The target is a phage head closure protein from Staphylococcus.

Target sequence: MAYHFNNRIKIVKRISSGPMPNSYKEKLIAEPWADIKTIRGNEYLGSGLTTSEVPVRFIIRYREGITPKQRIKWRNLDFNIESVQNDNGLNRTLTIYGKAYE

The site spans several strands, the loops around them and a short helix, mixing nonpolar side chains with charged groups and exposed backbone. The design is a helical minibinder of 92 residues.

Starting binder sequence: DEEEEEEEEGDGEEEKLREEVRLLALEIFIQLNKLIKVTYKLAKKGSKRDQRRLRQAMQAKKKLQSVKKSNLSSKKKLRELRAIKKFIKRLQ

Computed backbone of the complex, before any changes:
Amino acid sequence: MAYHFNNRIKIVKRISSGPMPNSYKEKLIAEPWADIKTIRGNEYLGSGLTTSEVPVRFIIRYREGITPKQRIKWRNLDFNIESVQNDNGLNRTLTIYGKAYE
Amino acid sequence: DEEEEEEEEGDGEEEKLREEVRLLALEIFIQLNKLIKVTYKLAKKGSKRDQRRLRQAMQAKKKLQSVKKSNLSSKKKLRELRAIKKFIKRLQ
Repeated sequence: MAYHFNNRIKIVKRISSGPMPNSYKEKLIAEPWADIKTIRGNEYLGSGLTTSEVPVRFIIRYREGITPKQRIKWRNLDFNIESVQNDNGLNRTLTIYGKAYE
Repeated sequence: DEEEEEEEEGDGEEEKLREEVRLLALEIFIQLNKLIKVTYKLAKKGSKRDQRRLRQAMQAKKKLQSVKKSNLSSKKKLRELRAIKKFIKRLQ
């Protein structure tokens, strides 16, 4: 029900940093507090725990400028952003759907 | 026995502990899956070090599942999870 915005995350954008492949730098876009949720409590059971693409929702207070071309860093983990939703269109919270990046 | 309840000064404290258990377990799960995938590819090439790392990472994954399924208190779960995280850090 209530959100707990008590997890610091970084939202970054990769910027090419030279002619070589894999040469990039990260530009910090935002460093908000987030509530972090997973989809189901049983996704860690059995063979369902073998995928490297773990979906995670990051819920933050509304702000502009967050796009799926950006990435999230949390606890030394990297996540690709799949989509960003303005919850109920009310400009109160965003739900950012991410997947852990290899 | 167990009543070793945590000091309950309000529901918020226990809720925070359960939330940290959930988040730490998620963090460890993601780290282990990546580590296993990488070390599996390397171990196939015959590296003894990577074969050992793979076995240890798989053991840690089994331990993670055991802690999640256990009836341990949130504080005890956190201690076990922190130990797993330290172990994984040494494998990377």

At the outset, the binder's first helix lies across target I36, V54, V56, W74, L77 and F79, while its second meets target Y44 and L49. Each round mutates the template, meaning the best design so far. All complexes are modeled, and the binding outcomes are predictions drawn from them, not measurements.

## Round 1: N33Q

N33Q yields a binder predicted to grip the target about as firmly as the template does. On the first helix, asparagine and the longer glutamine both hydrogen-bond to the backbone of target T51, so either amide appears to serve. The template keeps N33.

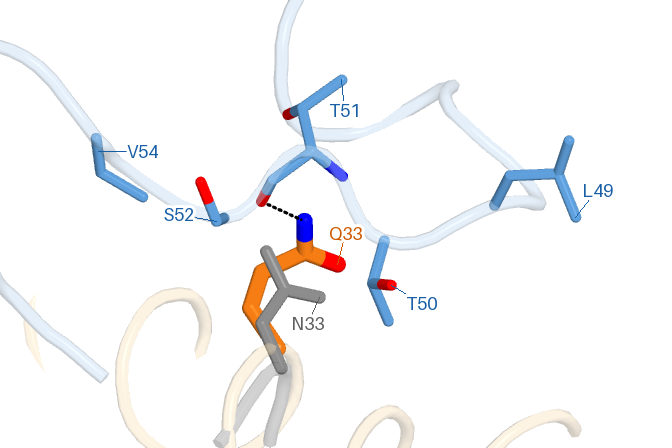
N33Q near target T51 and S52, with the old side chain gray, the new one orange and target residues blue. In every panel, a dashed line is a polar contact in that particular model; some don't hold up in repeat predictions, and the text doesn't count them.

## Round 2: E27Y

The consequence of E27Y is that predicted binding worsens. Binder E27, on the first helix, lies against target R75 and L77 and forms a salt bridge with R75. Tyrosine keeps the packing and adds target W74, while binder Q31 meets L77, but the charge pair is gone. The extra contact apparently cannot repay that loss, and E27 stays.

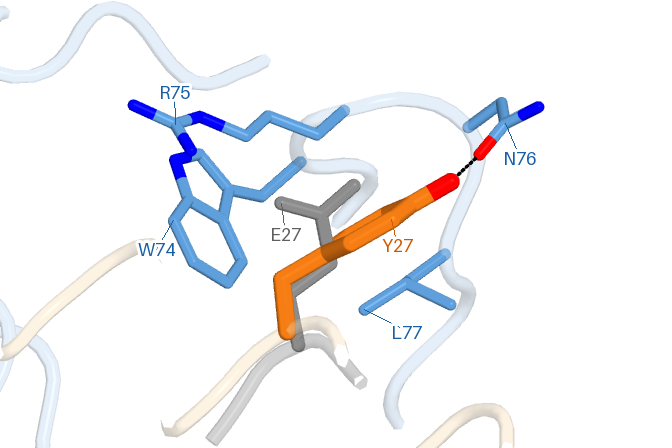
E27Y beside target W74, R75 and L77.

## Round 3: K61M

With K61M, the binder is expected to hold the target about as well as before. K61, on the second helix, rests on target L49, whereas methionine finds no lasting partner. That contact seems to contribute little, and the mutation is not kept.

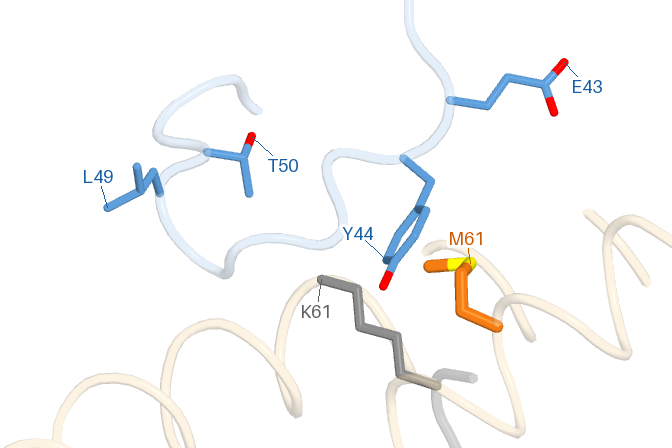
K61M near target Y44, L49 and T50.

## Round 4: R22P

For the R22P variant, predicted affinity stays roughly level. Proline removes a hydrogen bond from the first helix to the backbone of target I36, and the binder shifts. Binder E19 leaves the like-charged target D35 and bonds to target H4, while binder Y40 reaches target L49. These changes may offset the loss, though proline usually strains a helix. R22 remains.

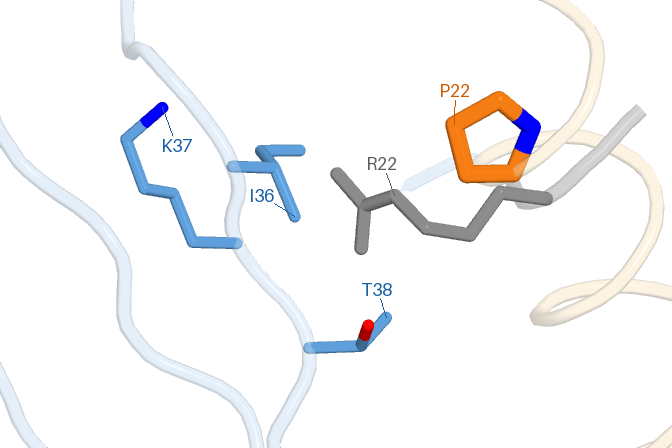
R22P beside target I36, K37 and T38.

## Round 5: L26Q

With L26Q in place, predicted binding is far weaker than for the template. Binder L26 extends from the first helix onto target T38, V56 and W74. With glutamine there, no reliable binding arrangement emerges. A polar amide probably suits this largely nonpolar patch poorly, and leucine is retained.

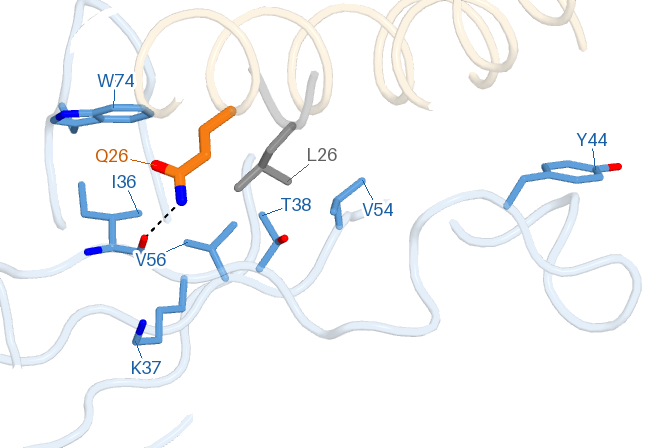
L26Q among target T38, V56 and W74.

## Round 6: E20N

E20N gives a binder whose computed grip about matches the template's. E20, early in the first helix, forms a salt bridge with target R75, and asparagine makes no persistent contact. This bridge appears dispensable, perhaps because binder E27 pairs with the same arginine. The template is unchanged.

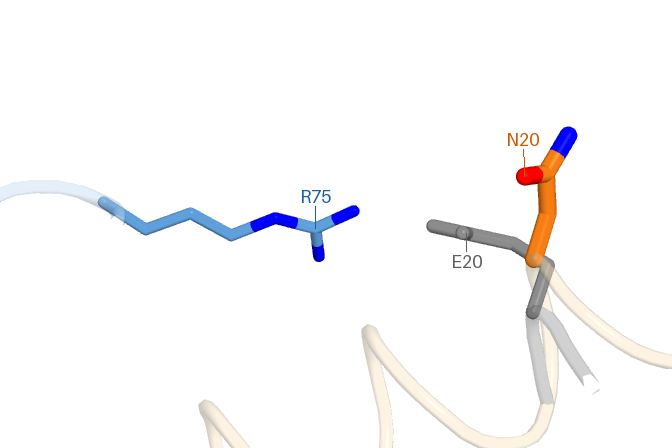
E20N near target R75.

## Round 7: F29Y

After F29Y, predicted binding holds. On the first helix, F29 packs against target Y44, L49 and V54, while tyrosine lies against L45 and V54. An aromatic ring seems to serve with or without the hydroxyl, and F29 stays.

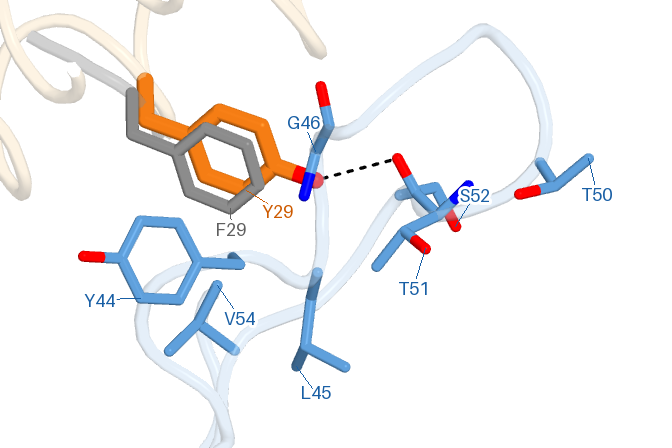
F29Y among target Y44, L45 and V54.

## Round 8: K68H

With K68H, the modeled binder grips the target better. On the second helix, lysine touches target Y44, whereas histidine settles against N42 and L45. Binder L64 now also packs on target L45, and binder Q65 hydrogen-bonds to that residue's backbone. The compact ring plausibly lets the binder fit more closely against the target's short helix. This variant becomes the template.

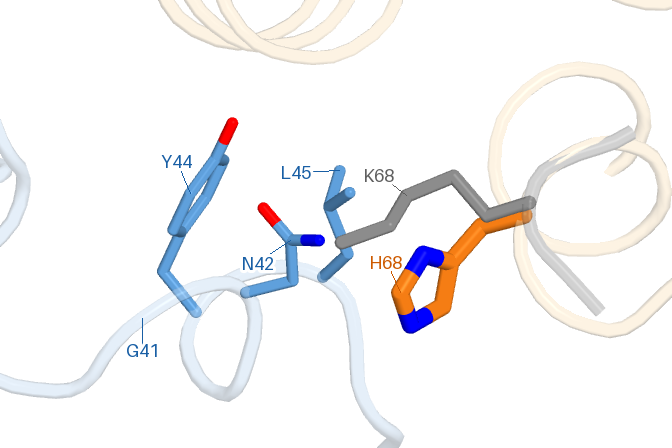
K68H beside target N42, Y44 and L45.

## Round 9: I30E

For the I30E variant, computed affinity falls sharply. Binder I30, on the first helix, sits against target L77, F79 and A100. The glutamate variant cannot be placed on the target with confidence, probably because burying a charge among these nonpolar groups is costly. I30 is retained.

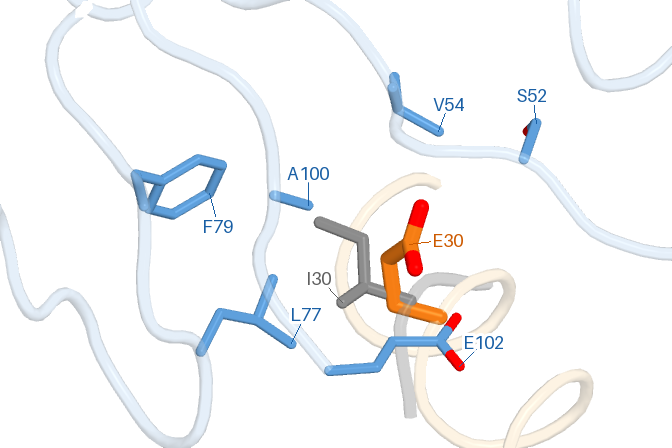
I30E facing target L77, F79 and A100.

## Round 10: E4A

With E4A in place, expected binding is about the same as for the template. The position lies in a loop near the binder's N-terminus, where neither residue keeps contact with the target. The mutation is set aside.

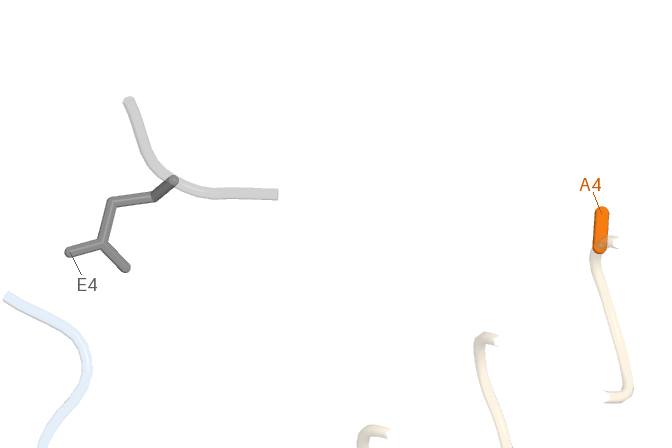
E4A, with the old binder laid onto the new pose and no target residue close enough to draw.

## Round 11: K34L

K34L yields a binder predicted to grip more firmly than the template. On the first helix, lysine rests against target E102, and leucine covers both Y101 and E102, although binder I30 loses touch with target A100. Despite the nearby acid, this spot seems to favor nonpolar bulk over positive charge. L34 is carried forward.

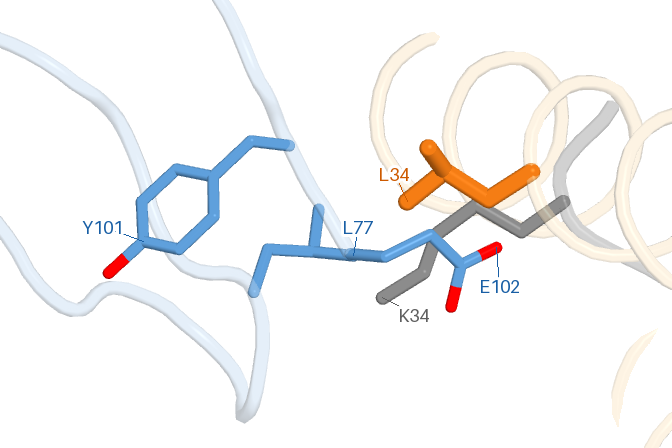
K34L near target L77, Y101 and E102.

## Round 12: L26K

The effect of L26K is that predicted binding worsens greatly. In the current template, L26 packs on target T38, Y44 and W74, and its backbone hydrogen-bonds to Y44. Lysine keeps only T38 and bonds to the backbone of target I36. The binder shifts, losing the bond from its R22 to I36 and the packing of its L23 on W74, while gaining contacts with target N6, N7 and V54. As with glutamine, a polar group appears unable to replace leucine's packing. L26 stays.

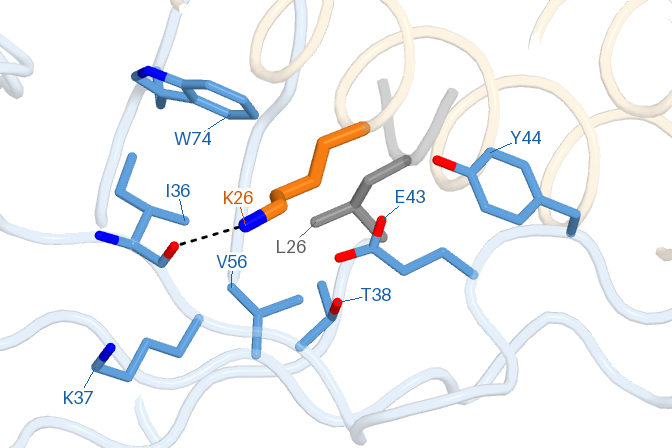
L26K among target I36, T38, Y44 and W74.

## Round 13: R82L

With R82L, the binder is expected to grip about as well as the template. Neither residue at this third-helix position engages the target. Binder L34 loses contact with target E102, at no evident cost. The template keeps R82.

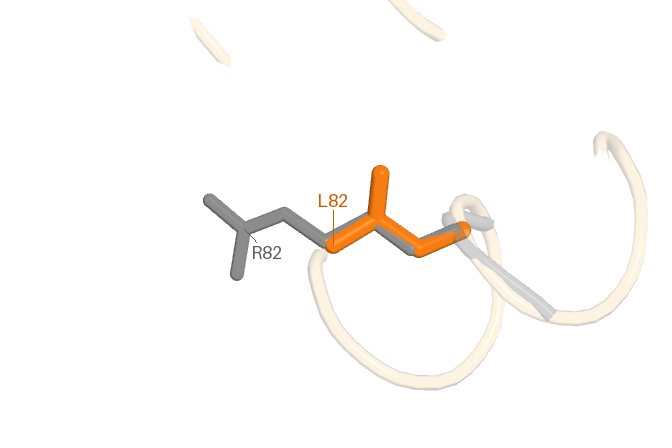
R82L, with no target residue near enough to draw.

## Round 14: L64P

For the L64P variant, predicted affinity drops steeply. Binder L64 packs on target L45, and with proline the model finds no trustworthy complex. Proline may both remove that packing and distort the second helix, and the two effects cannot be separated here. L64 remains.

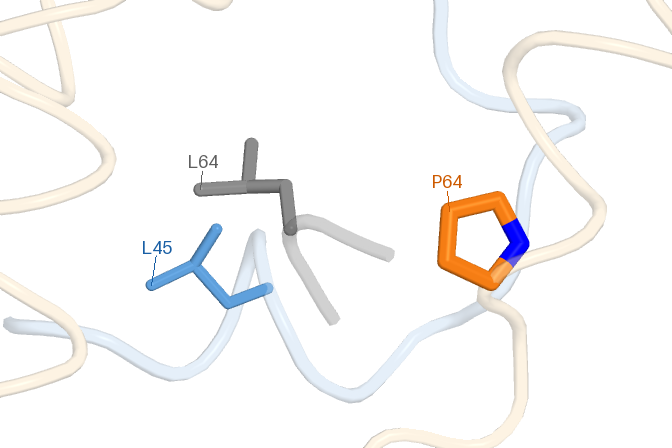
L64P near target L45, with the variant laid onto the earlier design's pose.

## Round 15: L34I

With L34I in place, computed binding is about level with the template's. Isoleucine keeps the contact with target E102 but gives up Y101. This suggests that nonpolar character matters more here than touching Y101 in particular. Leucine is kept.

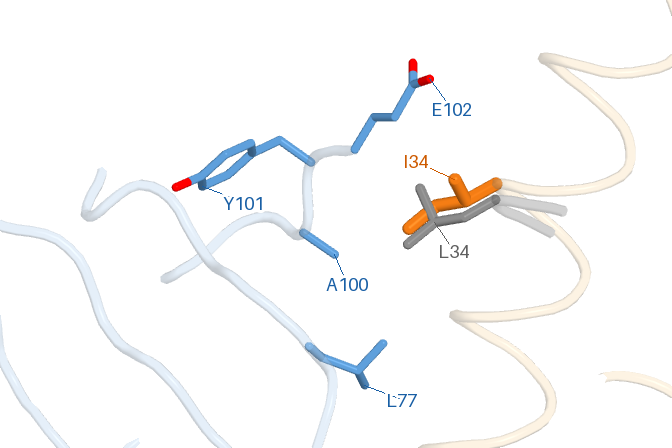
L34I near target A100, Y101 and E102.

## Round 16: Q31R

Q31R produces a binder predicted to grip more firmly than the template. On the first helix, glutamine only grazes target L77. Arginine packs against it and hydrogen-bonds to the backbone of target R75, while binder N33 gains a bond to the backbone of target S52. Arginine's length probably lets its stem cover the leucine while its tip reaches the backbone. The variant becomes the template.

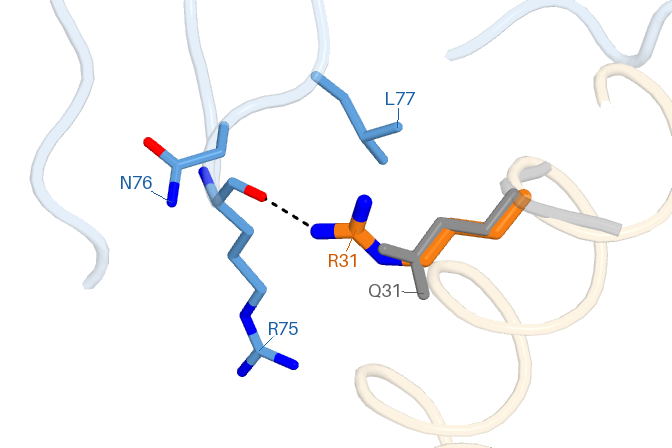
Q31R beside target R75, N76 and L77.

## Round 17: K75R

Following K75R, predicted binding holds steady. Binder position 75 lies on the third helix, where neither basic residue makes lasting contact with the target. The mutation is not adopted.

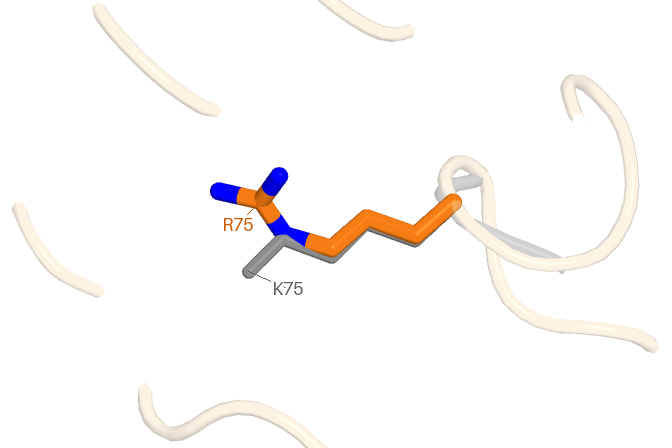
Binder mutation K75R, with no target residue within drawing range.

## The resulting design

The best design comes from round 16 and carries K68H, K34L and Q31R. Its interface is modeled with confidence, and its predicted binding is far better than the starting binder's.

Final binder sequence: DEEEEEEEEGDGEEEKLREEVRLLALEIFIRLNLLIKVTYKLAKKGSKRDQRRLRQAMQAKKKLQSVHKSNLSSKKKLRELRAIKKFIKRLQ

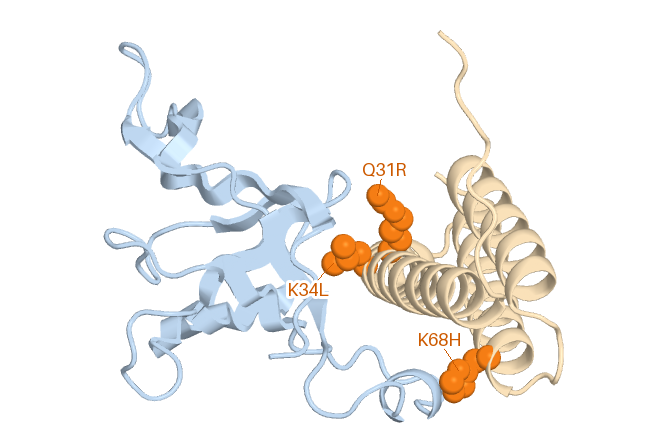
The whole final complex, with the target pale blue, the binder pale orange and side chains that differ from the start as orange spheres.

The predictions favor a nonpolar core on the binder's first helix, with L26 against target T38, Y44, V56 and W74, and I30 against target L77 and F79. Beside these, binder position 29 accepts phenylalanine or tyrosine, and position 34 does better with leucine or isoleucine than with lysine. Around target R75, the models favor an acid at binder position 27 for the salt bridge and arginine at 31 to reach the backbone. On the second helix, they favor histidine at 68, with L64 and Q65 joining it around target L45.

The substitutions tried at binder positions 4, 20, 22, 33, 61, 75 and 82 make little predicted difference. The changes to avoid, by these predictions, are polar or charged side chains at 26, an acid at 30, proline at 64 and trading the charge at 27 for an aromatic ring.